Designing a nanobody against a DUF1036 domain-containing protein

How does a binder grip a surface where aromatic rings and oily side chains lie close to carboxylates? Nonpolar groups gain from being hidden from water, while an acidic group pays for burial unless it finds a polar partner. That is the problem posed by this site, made of strands and neighbouring loops, on a DUF1036 domain-containing protein from an Actinomycetes bacterium.

The target sequence is: MGLYFKNATVSPIWVIYGYESPGCEGGVDWAKKGWYQIMPASTVKVWSGWAGGDCWMYYAEDDFGHVWAGPYNTFVPWSNFDWCWNTASTSGKNIGMKIFCLDWDTMDHTKILTL

The starting nanobody, of 126 residues, is: DVQLVESGGGLVQAGGSLRVSCAASGRTSRIFVSGWFRQAPGKEREFVAAIRRSDGSTYYADSVKGRFTISRDSAKNTVYLQMNSLKPEDTAVYYCAADTNPFITLRQFADNPEYWGQGTQVTVSS

All structures and binding effects here are computed predictions, and none is a laboratory result. Residues are numbered sequentially along each chain, without an antibody numbering scheme. The nanobody meets the target through its loops CDR1, CDR2 and CDR3. Each variant is made from the running best, initially the starting design, and compared with it.

What happens with F103V/D111Y, both in CDR3? The pair is predicted to be strongly deleterious. Binder F103 rests against target W30, M57, Y72 and W85, whereas binder D111 has no lasting contact, and the variant cannot be placed reliably on the target. Valine may be too short to replace the ring, but the two substitutions cannot be judged separately.

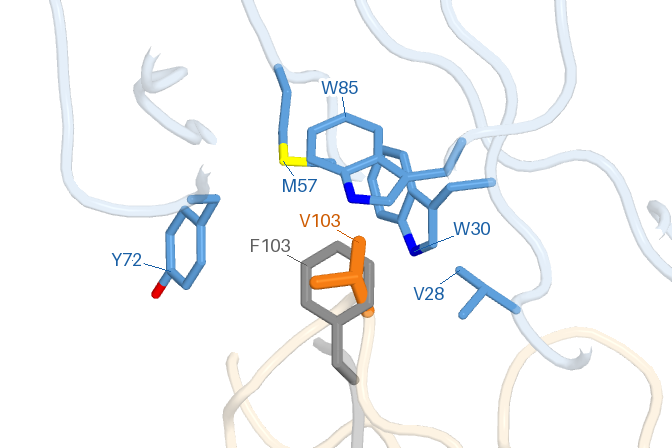
F103V beside target W30, M57, Y72 and W85, with the old side chain in gray, the new one in orange and target residues in blue. Throughout, dashed lines are the polar contacts of just the one model drawn; the description keeps to bonds found in a majority of the models.

What does an added hydroxyl do in CDR1, as F32Y? Its predicted effect is strongly deleterious. Binder F32 lies against target W30, C55 and I99, and with tyrosine the binding arrangement becomes uncertain. This nonpolar patch probably offers the hydroxyl too little room or no suitable partner.

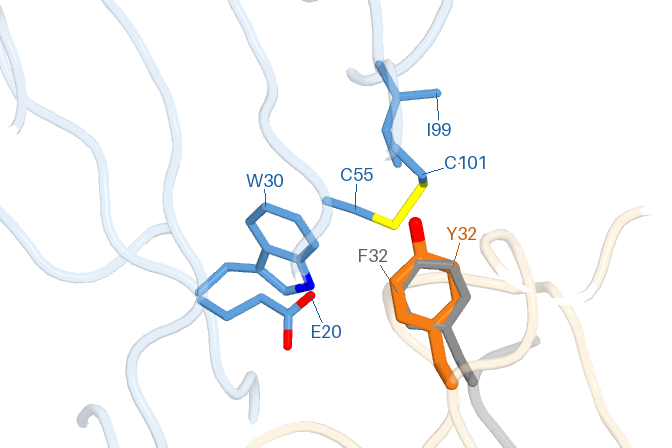
F32Y with target E20, W30, C55, I99 and C101.

How does CDR3 respond to P102F/F103Y? The variant is predicted to be strongly deleterious. Binder P102 nestles among target W30, M57, Y72 and I99, and its backbone hydrogen-bonds to W30. With both it and binder F103 enlarged, no dependable complex emerges. Crowding, the added hydroxyl or loss of proline's restraint on the loop could each contribute.

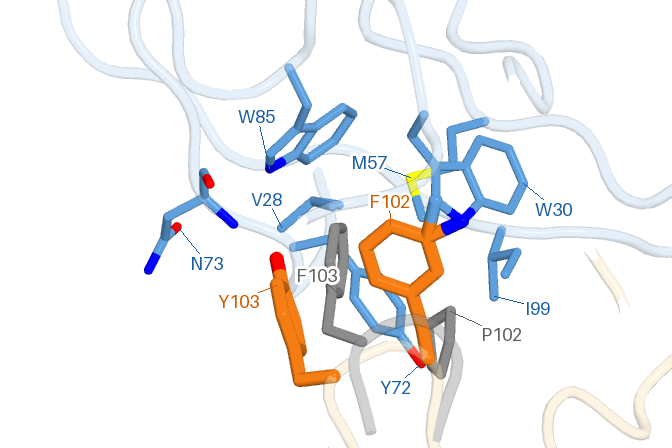
P102F/F103Y with target W30, M57, Y72, W85 and I99.

What if F103L exchanges the ring for a branched hydrocarbon? This is predicted to be neutral, so the starting design remains the running best. Leucine keeps the contacts with target W30, Y72 and W85 but loses M57, while binder R52 gains a hydrogen bond to the backbone of target G27. A nonpolar side chain of adequate reach can apparently stand in for the ring.

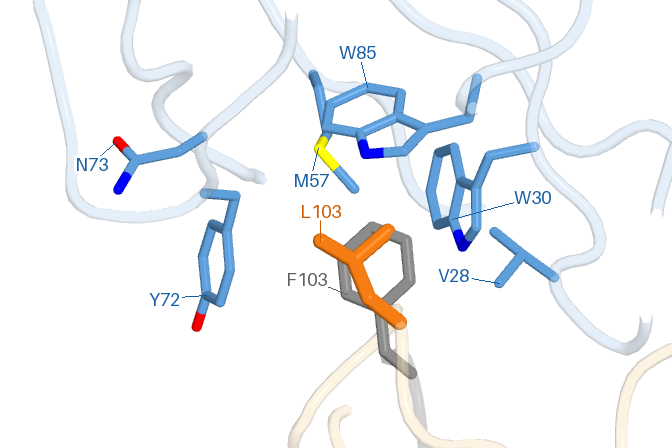
F103L with target W30, M57, Y72 and W85.

And S29I, which makes CDR1 more hydrophobic? The prediction is neutral, and the substitution is not kept. Serine only grazes target C55 and C101. Isoleucine settles against C101, and binder D55 picks up a contact with target P22, but these additions seem too modest to matter.

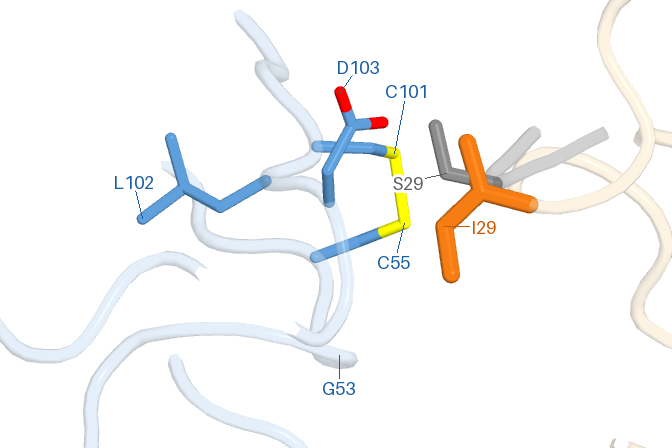
S29I with target C55, C101, L102 and D103.

What comes of R53Y/F103Q, spanning CDR2 and CDR3? Together they are predicted to be strongly deleterious. Binder R53 forms a salt bridge with target E20 that uncharged tyrosine cannot reproduce, and glutamine brings a polar amide where F103 meets the target's aromatic cluster. The variant has no reliable placement, and either change could be responsible.

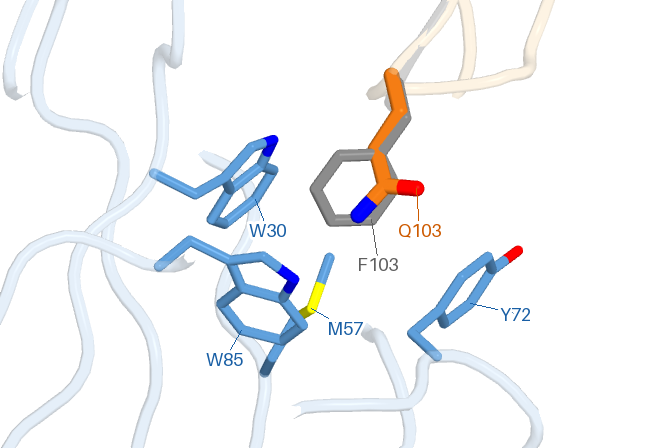
F103Q laid onto the earlier design's pose, with target W30, M57, Y72 and W85.

How does F103Y fare alone? It is predicted to be strongly deleterious. The phenylalanine's contacts with target W30, M57, Y72 and W85 give way to an uncertain complex, suggesting that the cluster accommodates a hydroxyl poorly. This substitution could thus account for the P102F/F103Y result, leaving the effect of P102F unknown.

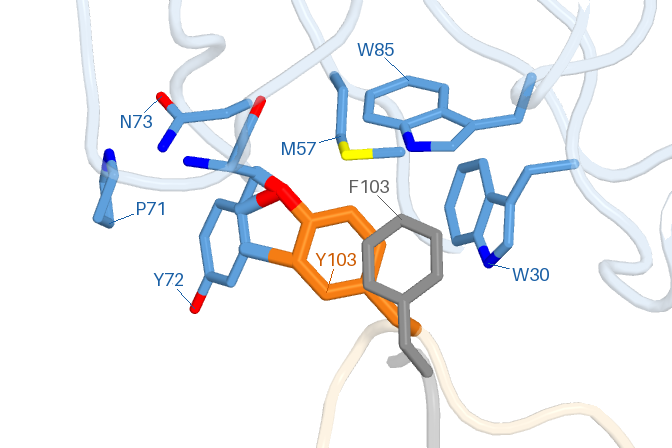
F103Y with target W30, M57, P71, Y72, N73 and W85.

What about a small polar residue there, F103S? Serine is also predicted to be strongly deleterious, with no well-defined complex. It presumably lacks the reach and nonpolar surface with which phenylalanine covers the target's aromatic rings and methionine.

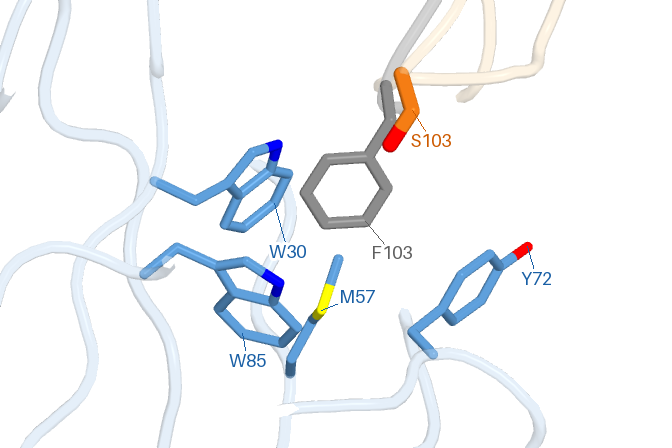
F103S laid onto the earlier design's pose, with target W30, M57, Y72 and W85.

And a larger ring system, F103W? The predicted outcome is strongly deleterious. No trustworthy arrangement replaces the phenylalanine's contacts, perhaps because the indole is too bulky. Taken together, the variants at binder position 103 suggest a space suited to a purely nonpolar side chain about the size of leucine or phenylalanine.

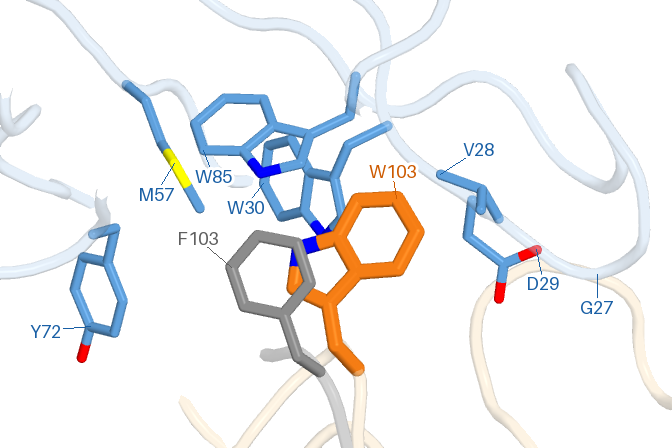
F103W laid onto the earlier design's pose, with target V28, W30, M57, Y72 and W85.

What follows when R30I removes a charge from CDR1? This is predicted to be deleterious, though less severely. Binder R30 only brushes target Y72, I99 and C101, yet with isoleucine the nanobody's placement becomes doubtful. Such faint contacts do not readily explain the loss.

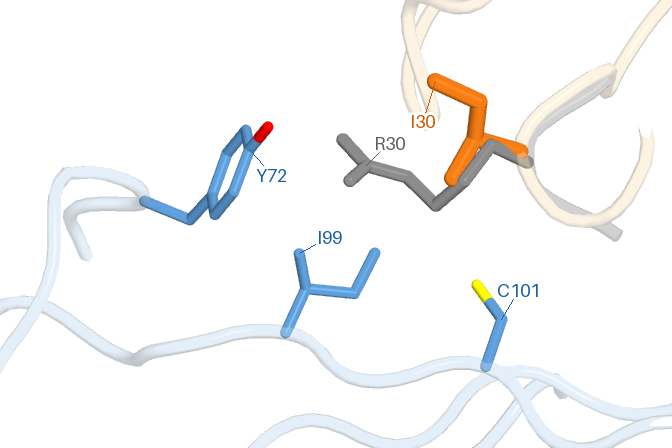
R30I with target Y72, I99 and C101.

How do the hydrophobic substitutions S54F/P102I, in CDR2 and CDR3, turn out? They are predicted to be strongly deleterious as a pair, and the starting design still stands. Binder S54 touches and hydrogen-bonds to target D29, while P102 sits against target W30 and its neighbours. The variant finds no convincing fit, possibly because isoleucine alters the loop, although the new ring may share the blame.

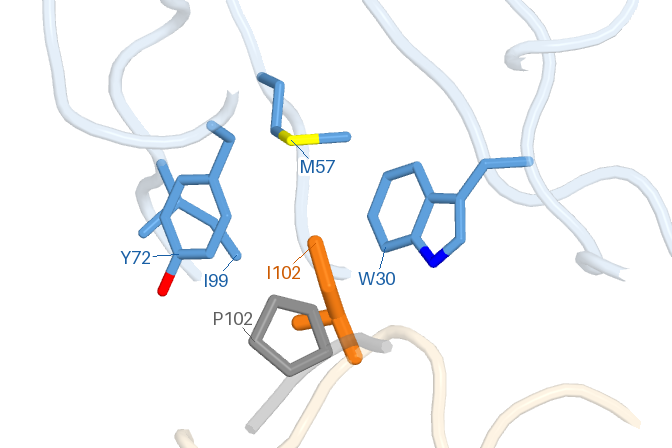
P102I with target W30, M57, Y72 and I99.

What does S29L do in CDR1? It is predicted to be beneficial, and this variant becomes the running best. Where serine skims target C55 and C101, leucine leans on both C101 and D103. Isoleucine, of the same size, engages only C101, so shape is the likely difference: leucine branches farther from the backbone and may spread farther along this surface.

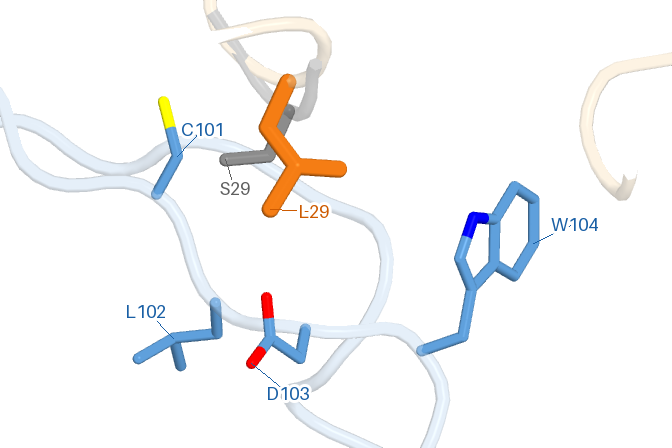
S29L with target C101, L102, D103 and W104.

With L29 in place, what is the effect of R30Y next door? The prediction is beneficial, and tyrosine is carried forward. In the L29 design, binder R30 hydrogen-bonds to target Y72 and contacts C101. Tyrosine instead lies along target I99, F100 and C101 and hydrogen-bonds to the C101 backbone. A flat ring with a polar tip plausibly suits a strand that offers both nonpolar surface and backbone partners.

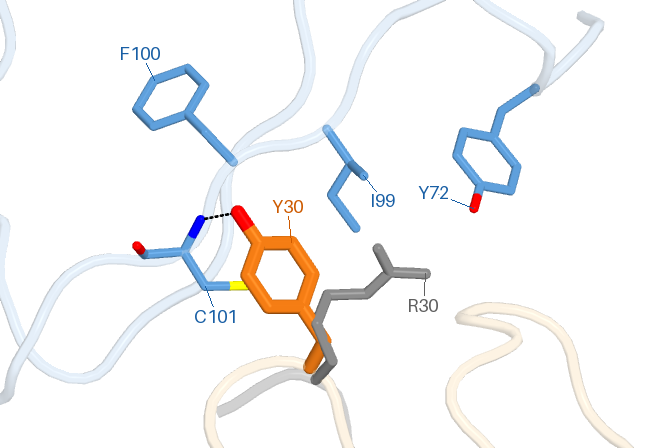
R30Y with target Y72, I99, F100 and C101.

What happens when CDR2 receives R52Y/S54M? The pair is predicted to be beneficial, and both join the running best. Binder R52 hardly reaches target D29, whereas Y52 rests against it and forms a hydrogen bond. M54 gives up serine's hydrogen bond to D29 but keeps the contact and extends to target E20 and W30, while binder D55 now meets target P22. Tyrosine seems to take over the polar role as methionine covers more surface, but neither can be credited alone.

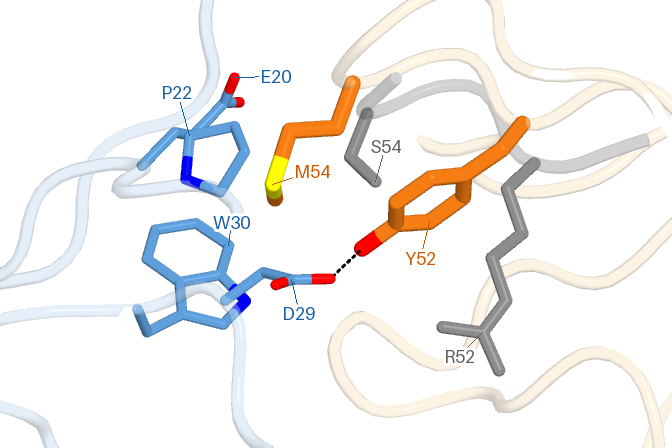
R52Y/S54M with target E20, P22, D29 and W30.

How about Y30W/P102M, in CDR1 and CDR3? This combination is predicted to be strongly deleterious and is dropped. It replaces both the tyrosine lying on target F100 and C101 and the proline beside target W30, and the resulting complex is too uncertain to interpret. Every variant lacking that proline so far fares badly, but each also carries another substitution.

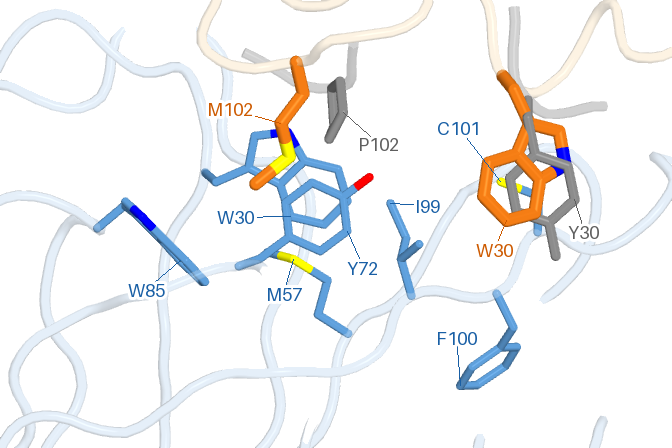
Y30W/P102M with target W30, M57, Y72, I99, F100 and C101.

What if Y30N puts a small amide in CDR1? Asparagine is predicted to be strongly deleterious, so tyrosine stays. Close contact with target F100 and C101 dwindles to a glancing touch on C101. In CDR2, binder Y52 loses its hold on target D29, and binder D55 leaves target P22 and lies near the like charge of D29. The ring may therefore help position the whole nanobody.

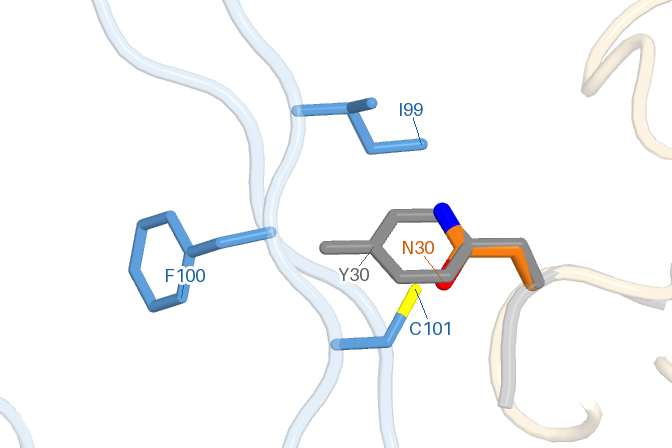
Y30N with target I99, F100 and C101.

What does Q108S do, farther along CDR3? It is predicted to be beneficial and enters the running best. Neither glutamine nor serine makes a persistent contact with the target, so the contacts do not explain the gain. An effect on loop conformation is one possibility.

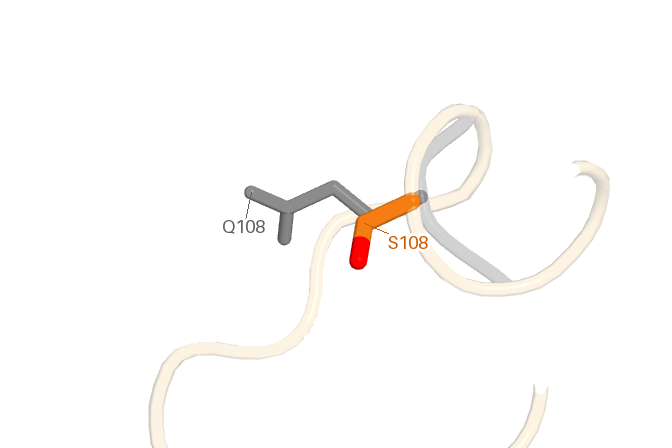
Q108S, with no target residue close enough to be drawn.

And what of reversing charges in CDR3 with R107E/D111K? The predicted effect is deleterious, and the running best is unchanged. Neither position steadily touches the target before or after. The cause may lie within the loop or in longer-range electrostatics, but the contacts offer no answer.

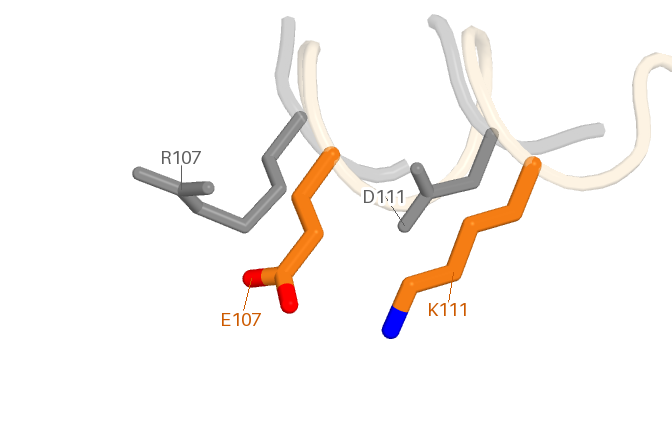
R107E/D111K, with no target residue close enough to be drawn.

The best design overall carries S29L/R30Y/R52Y/S54M/Q108S. It is predicted to be a large improvement on the start, and its interface is modelled with confidence.

Its sequence is: DVQLVESGGGLVQAGGSLRVSCAASGRTLYIFVSGWFRQAPGKEREFVAAIYRMDGSTYYADSVKGRFTISRDSAKNTVYLQMNSLKPEDTAVYYCAADTNPFITLRSFADNPEYWGQGTQVTVSS

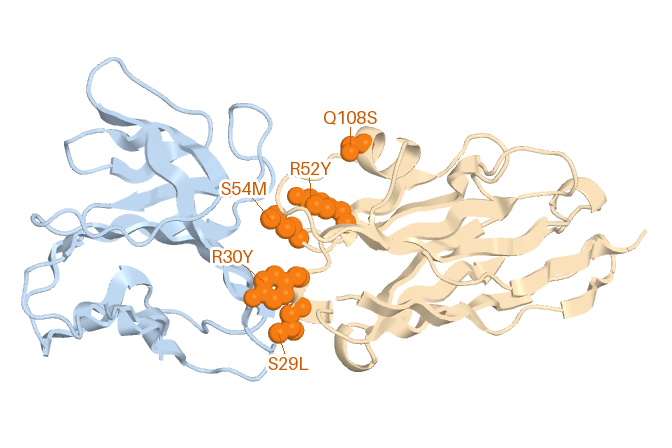
The whole final complex, with the target in pale blue, the binder in pale orange and side chains that differ from the start as orange spheres.

What, then, does this target want from a binder? The predictions favor a closely fitted nonpolar core around target W30. Binder F32 covers that residue along with target C55 and I99, binder P102 adds close packing and a backbone hydrogen bond, and binder F103 reaches target V28, M57, Y72 and W85 as well. Leucine is tolerated at 103. Keeping P102 is prudent, although it is never changed alone.

Around that core, the predictions favor leucine at binder position 29, against target C101, L102 and D103, and tyrosine at binder position 30, along target F100 and C101. On the acidic side, they favor binder Y52 and M54 together, with Y52 hydrogen-bonding to target D29 and binder R53 retaining its salt bridge to target E20. Serine is preferred to glutamine at binder position 108, for reasons that remain unclear.

The changes to avoid in the binder, by the same predictions, are a hydroxyl on F32 or F103, a small polar or oversized residue at 103, isoleucine or asparagine at 30, and the paired charge reversal at 107 and 111. The favored design preserves the fit at the centre and extends contact at the edges, while giving the target's polar groups suitable partners.